Interviewer: The target is Peptidase A2A from Candidatus Dojkabacteria: MQKYNAFTSKNTKGLVRELITPAFVRSGTNLGLPKEEMKAIRCNAVWDTGATNTVIDEKLAEQLKLKPVTKIPARGVNGDFITNVYWIDILLPNKVEVLSIKVTEGKLRDGTSLLIGMNIITLGDFSVTNADGKTCFSFRTPSCKEIDYVSEWEKRNEKVKAAEDRATIKAKRKQERKAKKKNLRRKKKK

The starting nanobody, numbered sequentially, is: QVQLVESGGGLVQAGGSLRLSCAVSGRTVSDLAMGWFRQAPGKEREFVAGISGSDGSTYVADSAKGRFTISRDNAKNSVYLQMDSLKPEDTALYYCAASQFDFGGLMKKPLAYDYWGQGTQVTVSS

The two are predicted to dock like this:
């Protein structure tokens, strides 16, 4: 099995409506900046499988003094616009690090400075479970395992059927032994 | 919800030893990344030692290497800072800090920590 780093965020109070984790963000390592320009800032990140790209809030980009590496068209509610693109590092818990990734600038709601989209989610394995009504979110990188609930269900059904078949055979053999014993007694009496 | 209470500070002669304790309530200590910081008058709060919640790895600041040891007692839900070979330069208010998340090397920064104790004074006389 490949070596990976992973973190888990559990909500012990119930289900969550959003997947939010803390993160530190800094200028991308690939930019080769002086160490004093690589200061990391703590923020909250929302994880959004409905987003293709990862978005940094404009206020965080300004706070980090990020310099655009390019500009691209983006689609908003009121039509197309041009937005800045930056290279950043995203430092997640338990040494889960996404270094030198492109993000687009946007306006995010208060309390959230980073929106993590599918371009990051697909770098690893992403799991959300809700057993006992408590959301457990885990992420690891790199991706190491496929999880397929249909295959699990099919394998379990095969085992149950095999066990039923063995029990049927055993019961048949027991009945056959009883029948032989009964017939032997009848022959002796005639 | 998480509360941290330091104890064990006091006055000690140079070359002496002290053991600081941090009692943790509201959360299991092994689920937290824990750190000790100190602040001398007129100086900024500086990292002293930390212990990872995930694997129990410890980190000690260069100024304290070989002299200070951080440890964790899960049964007492506490973290300790053993301070040996104390110097007058170690005089400071010592703080226990905790975070629900372990950010590796960034745990040397106060910004990485969610919870702080009130501090315990250590005074080392010459």
């Amino acid at each position: 099995m490949q070596k990976y780093n992973a973190f888990t965020s559990k909500n012990t109070k119930g289900l969550v409506r959003e997947l939010i984790t803390p993160a530190f963000v800094r200028s991308g390592t690939n930019l080769g900046l002086p160490k004093e320009e690589m200061k990391a800032i703590r923020c909250n990140a929302v994880w959004d499988t409905g987003a293709t790209n990862t978005v940094i809030d404009e206020k965080l980009a300004e706070q980090l003094k990020l310099k655009p590496v390019t500009k691209i068209p983006a689609r908003g509610v009121n039509g197309d616009f041009i937005t800045n693109v930056y290279w950043i590092d995203i430092l997640l818990p338990n040494k889960v690090e996404v270094l030198s990734i492109k993000v687009t600038e946007g306006k995010l709601r208060d309390g959230t400075s980073l929106l993590i989209g599918m371009n990051i989610i697909t770098l690893g394995d992403f799991s959300v479970t809700n057993a006992d009504g408590k959301t457990c979110f885990s992420f690891r990188t790199p991706s190491c395992k496929e999880i397929d609930y249909v295959s699990e269900w099919e394998k379990r059904n095969e085992k149950v059927k095999a066990a039923e078949d063995r029990a049927t055979i055993k019961a048949k053999r027991k009945q056959e032994r009883k029948a032989k014993k009964k017939n032997l007694r009848r022959k002796k009496k005639k | 919800q998480v509360q941290l209470v330091e104890s064990g500070g006091g006055l000690v002669q140079a070359g002496g030893s002290l053991r600081l304790s941090c009692a943790v309530s509201g959360r299991t200590v092994s689920d937290l990344a824990m750190g000790w910081f100190r602040q001398a008058p007129g100086k900024e709060r500086e990292f002293v030692a930390g212990i990872s919640g995930s694997d129990g790895s410890t980190y000690v600041a260069d100024s304290a290497k070989g002299r200070f040891t951080i440890s964790r007692d899960n049964a007492k839900n506490s973290v300790y800072l053993q301070m040996d070979s104390l110097k007058p330069e170690d005089t400071a208010l010592y703080y226990c800090a905790a975070s629900q998340f372990d950010f590796g090397g960034l745990m040397k920064k106060p910004l990485a920590y969610d919870y702080w104790g009130q501090g315990t004074q250590v005074t080392v006389s010459s």

Designer: Every structure and binding outcome here is computed, not measured.

Interviewer: The first step changes binder serine 54 to asparagine and phenylalanine 103 to serine. Ser54, in CDR2, grazes target Asn94; Phe103, in CDR3, lies against target Pro22, Ala23, Phe24, Leu92 and Pro93. Should this help engagement?

Designer: No, it is predicted to hinder it severely, leaving no reliable pose. Small, polar serine probably cannot cover that hydrophobic patch, though the edits are not separated.

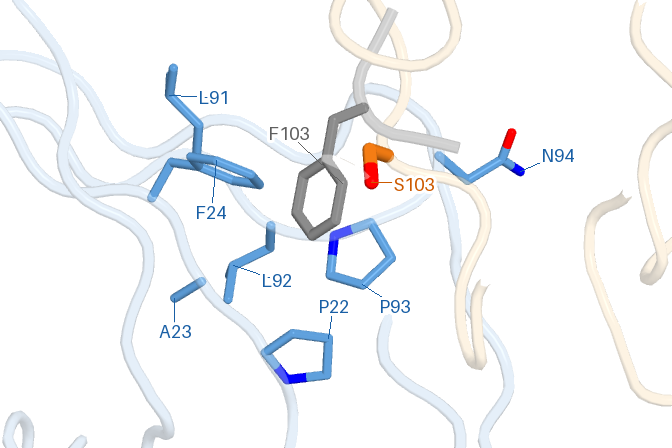
Phenylalanine 103 to serine near target Pro22, Phe24 and Pro93, with the old side chain gray, the new orange and target residues blue. These views use one predicted model apiece and draw its polar contacts as dashes; some don't hold up in repeat predictions, and the text doesn't count them.

Interviewer: Imagine phenylalanine 101 to methionine with alanine 112 to tryptophan, both in CDR3. Phe101 rests on target Pro22 and Pro93; Ala112 touches target Phe24 and makes a backbone hydrogen bond with Arg42. How does affinity compare?

Designer: Predicted affinity is lower, and placement is uncertain. Methionine lacks a flat ring to stack on prolines, and tryptophan may crowd alanine's spot.

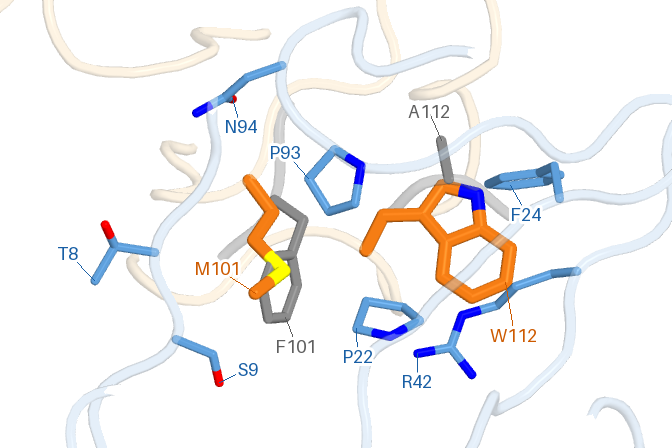
Phenylalanine 101 to methionine and alanine 112 to tryptophan, with target Pro22, Phe24, Arg42 and Pro93.

Interviewer: Take phenylalanine 101 to leucine with leucine 106 to isoleucine. Leu106, also in CDR3, contacts target Phe24 and Leu91. Does this retain less affinity?

Designer: Yes, less in the prediction, with no dependable pose. Both residues stay hydrophobic, so shape may matter: one loses its ring, and the other branches nearer the backbone.

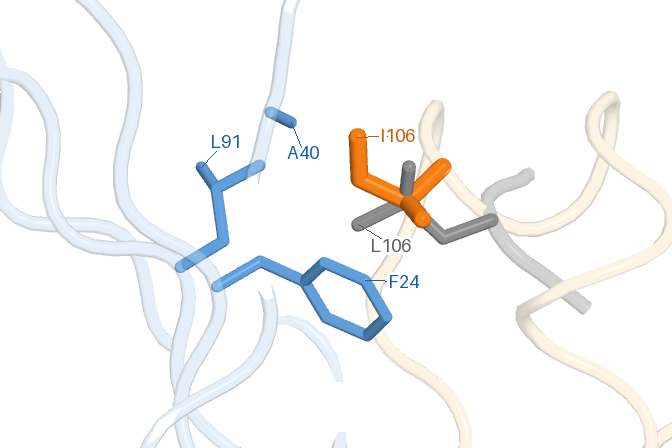
Leucine 106 to isoleucine, with target Phe24, Ala40 and Leu91.

Interviewer: Would phenylalanine 101 to tyrosine with glycine 105 to arginine help? Phe101 covers the two prolines, while CDR3's Gly105 has no lasting target contact.

Designer: Yes, it is expected to help, and this becomes the baseline. Tyr101 keeps the same proline contacts and Arg105 makes no steady ones, so contacts don't explain the gain.

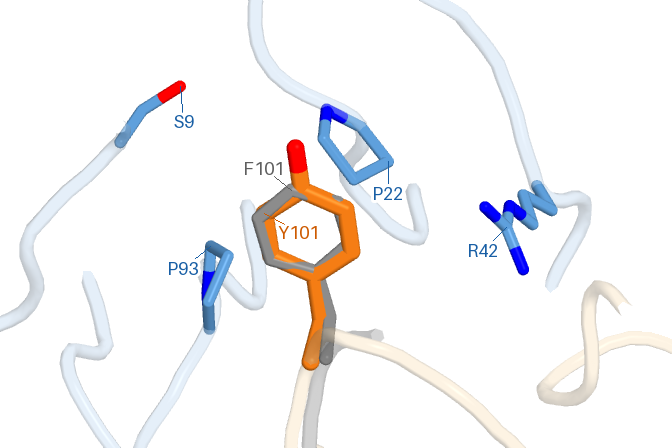
Phenylalanine 101 to tyrosine, with target Ser9, Pro22 and Pro93.

Interviewer: Suppose we change serine 54 to glutamate and tyrosine 101 to glutamate. Ser54 now has no steady contact; Tyr101 sits on the prolines. Where does affinity go?

Designer: Far lower, as modelled, with no trustworthy pose. A carboxylate probably suits that nonpolar surface poorly.

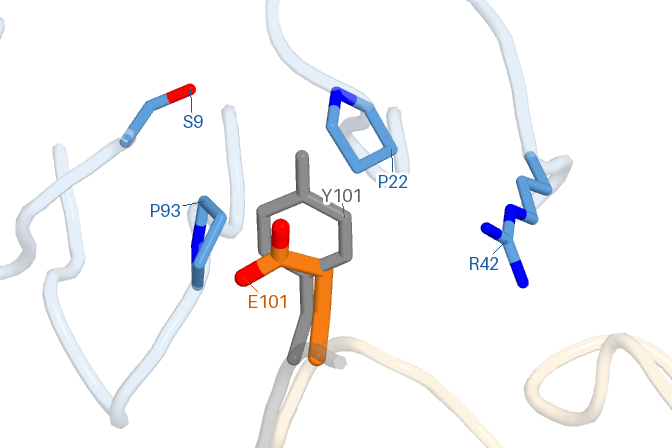
Tyrosine 101 to glutamate, with target Pro22 and Pro93.

Interviewer: At those same positions, does serine 54 to glutamine with tyrosine 101 to threonine retain less affinity?

Designer: Yes, much less is predicted, and placement is again unreliable. Both replacements are neutral, so charge is unlikely to be the whole story. Threonine may be too small to span both prolines.

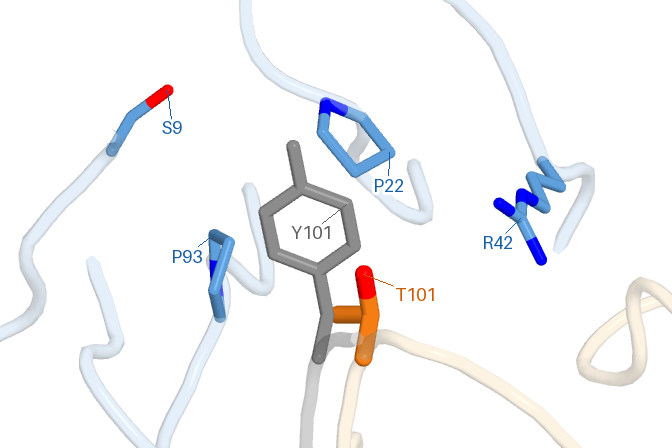
Tyrosine 101 to threonine, with target Pro22 and Pro93.

Interviewer: Next come aspartate 102 to lysine, alanine 112 to glutamine, tyrosine 113 to serine and aspartate 114 to tyrosine, all in CDR3. Asp102 bonds backbone to backbone with target Asn94. Ala112 meets target Phe24 and Arg42, Tyr113 brushes Arg42, and Asp114 forms a salt bridge with it. Should these help?

Designer: No, they should hinder engagement greatly, and no convincing pose emerges. Tyrosine cannot keep the salt bridge, but any of the edits could contribute.

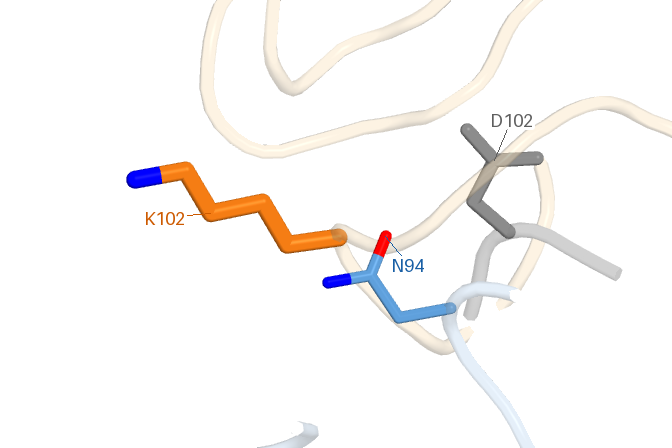
Aspartate 102 to lysine beside target Asn94, overlaid on the earlier design's pose.

Interviewer: Picture serine 54 to asparagine with tyrosine 113 to tryptophan. Both old residues make little or no contact. How does affinity compare?

Designer: Predicted affinity is roughly unchanged, so the baseline stays. Asn54 grazes target Asn94, and Trp113 grazes Arg42. Since Asn54 is tolerated here, losing Phe103 probably caused the first step's drop.

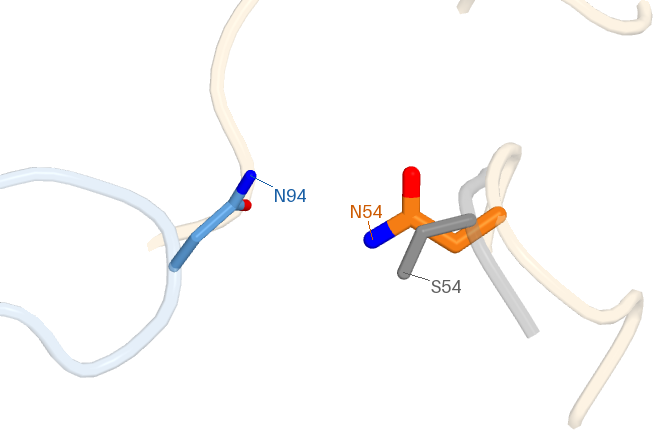
Serine 54 to asparagine, with target Asn94.

Interviewer: Now serine 54 to alanine, phenylalanine 103 to leucine, leucine 106 to methionine and tyrosine 113 to histidine. Phe103 and Leu106 cover the patch around target Phe24; the others are peripheral. Is less affinity retained?

Designer: Yes, far less by prediction, without a credible pose. Leucine may not match Phe103's broad ring, although the accompanying edits cloud that reading.

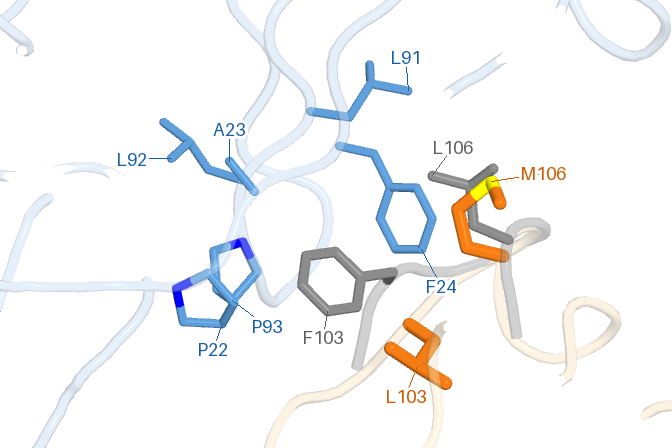
Phenylalanine 103 to leucine and leucine 106 to methionine, overlaid on the earlier pose near target Phe24, Leu91 and Pro93.

Interviewer: Would leucine 111 to valine with tyrosine 113 to lysine help? CDR3's Leu111 makes a backbone hydrogen bond with target Arg42, which Tyr113 only skims.

Designer: No, the prediction is much worse and the pose uncertain. Lysine may repel Arg42, or either edit may reshape the loop.

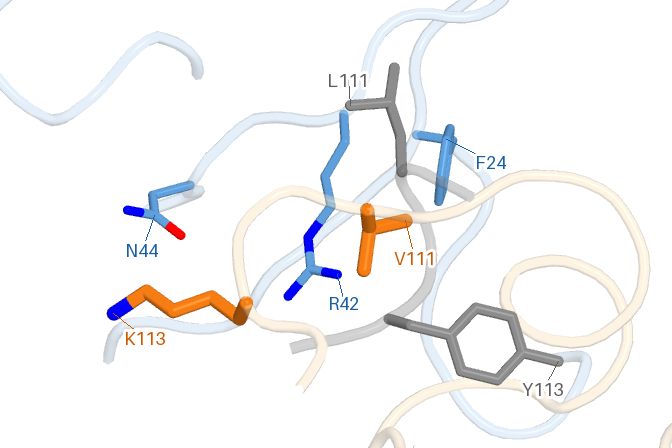
Leucine 111 to valine and tyrosine 113 to lysine, overlaid on the earlier pose near target Phe24 and Arg42.

Interviewer: Imagine aspartate 102 to glutamate, glycine 104 to methionine, alanine 112 to glycine and tyrosine 113 to serine. Asp102 bonds to target Asn94, Gly104 has no steady partner, and Ala112 and Tyr113 adjoin Arg42. What happens to affinity?

Designer: Computed affinity falls sharply, with no reliable placement. Glycine removes the methyl group beside target Phe24. Tyr113 has also given way to nonaromatic or smaller residues in several poor variants, so its ring might support the loop.

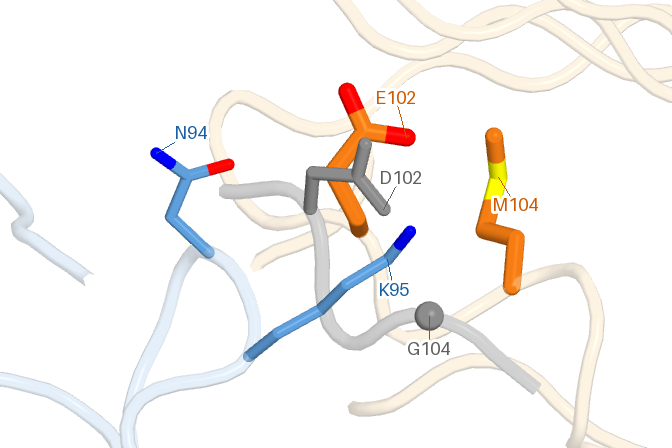
Aspartate 102 to glutamate and glycine 104 to methionine, overlaid on the earlier pose near target Asn94 and Lys95.

Interviewer: Consider glutamine 100 to glutamate, tyrosine 101 to tryptophan, leucine 106 to methionine and leucine 111 to glutamate. CDR3's Gln100 has no steady contact, Tyr101 covers the prolines, Leu106 touches target Phe24 and Leu91, and Leu111 bonds with Arg42. Does this retain less affinity?

Designer: No, it is predicted to hold more, and becomes the baseline. Trp101 also reaches target Ser9, Met106 keeps leucine's contacts, and Glu111 adds packing against Phe24 while preserving the hydrogen bond. Glu100 makes no steady contact. Broader packing may help, as may negative charge near Arg42, but no edit earns sole credit.

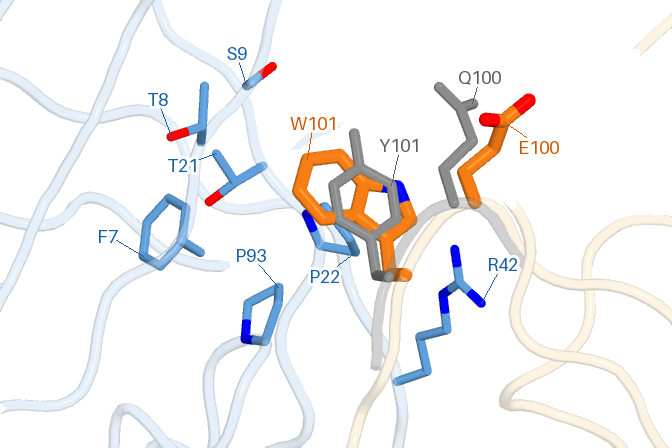
Tyrosine 101 to tryptophan and glutamine 100 to glutamate, with target Ser9, Pro22, Arg42 and Pro93.

Interviewer: Should tryptophan 101 to phenylalanine, arginine 105 to glycine, methionine 106 to leucine and glutamate 111 to leucine help? Those residues sit as just described, with Arg105 lacking a steady partner.

Designer: No, they should hinder engagement, so the baseline stands. Leu111 loses target Phe24, which may matter; the other positions keep their contacts. Even Phe101 reaches Ser9 here, so that contact alone cannot explain the baseline's advantage.

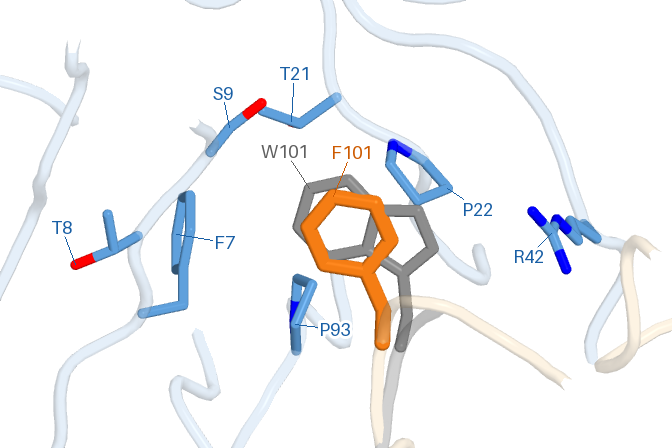
Tryptophan 101 to phenylalanine, with target Ser9, Pro22 and Pro93.

Interviewer: Picture glutamate 100 to arginine, tryptophan 101 to tyrosine, glycine 104 to tyrosine and arginine 105 to glycine. Of these, only Trp101 holds steady contacts, with target Ser9 and the prolines. How does affinity compare?

Designer: It is predicted to be lower. Tyr101 loses Ser9, yet Tyr104 meets target Lys95 and Glu97. Binder Asp55 gains a salt bridge to Lys95, Asp102 a backbone bond with it, and Met106 contact with target Ala40. More contacts do not ensure improvement; the smaller ring or altered charges may outweigh them.

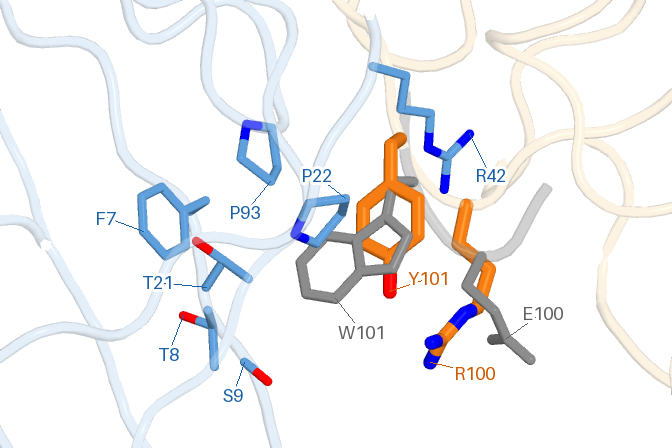
Tryptophan 101 to tyrosine and glutamate 100 to arginine, with target Ser9, Pro22, Arg42 and Pro93.

Interviewer: Does lysine 109 to methionine with alanine 112 to tryptophan retain less affinity? CDR3's Lys109 grazes target Phe24, while Ala112 nestles against it and bonds with Arg42.

Designer: Yes, far less is predicted, with no dependable pose. Both variants containing Trp112 fare poorly, suggesting crowding, though neither isolates it.

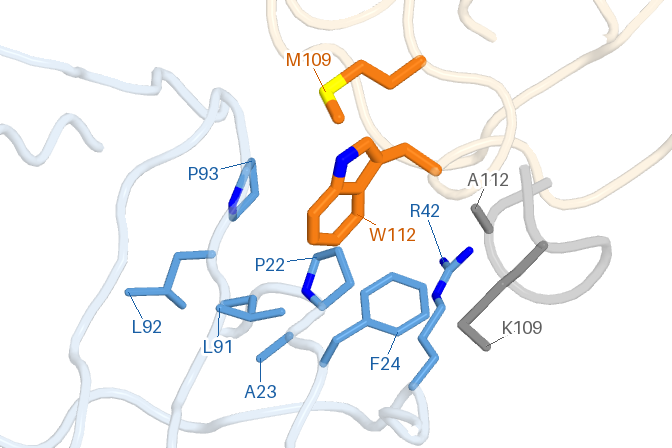
Alanine 112 to tryptophan and lysine 109 to methionine, with target Phe24 and Arg42.

Interviewer: Which design comes out best?

Designer: The one carrying Glu100, Trp101, Arg105, Met106 and Glu111. It is predicted to be far better than the start, with moderate confidence in its interface: QVQLVESGGGLVQAGGSLRLSCAVSGRTVSDLAMGWFRQAPGKEREFVAGISGSDGSTYVADSAKGRFTISRDNAKNSVYLQMDSLKPEDTALYYCAASEWDFGRMMKKPEAYDYWGQGTQVTVSS

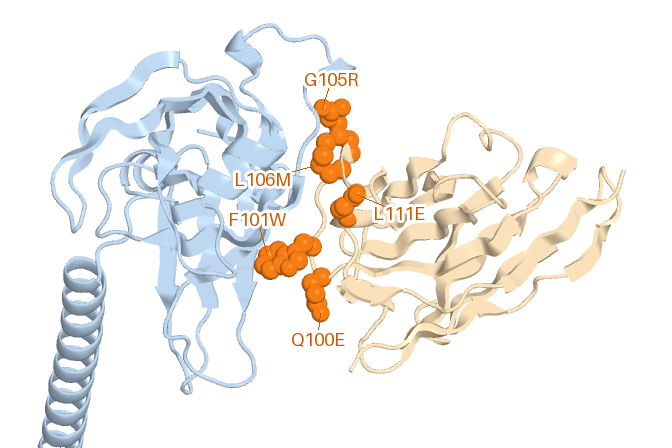
The final complex, with the target pale blue, the binder pale orange and changed side chains as orange spheres.

Interviewer: What does this target want from a binder?

Designer: The predictions favor a CDR3 that covers its hydrophobic patch. That means an aromatic at binder position 101 over target Pro22 and Pro93, tryptophan in the best design; Phe103 across target Pro22, Ala23, Phe24, Leu92 and Pro93; and methionine or leucine at 106 against target Phe24 and Leu91. Around the patch, they favor binder Glu111 and a small Ala112 meeting target Phe24 and Arg42, Asp114 pairing with Arg42, and Asp102's backbone bond to target Asn94.

Since the edits all come in groups, the cautions are inferences: avoid losing the rings at binder positions 101 and 103, enlarging or removing Ala112's side chain, replacing Tyr113 with something smaller or positively charged, or giving up the Asp114 salt bridge.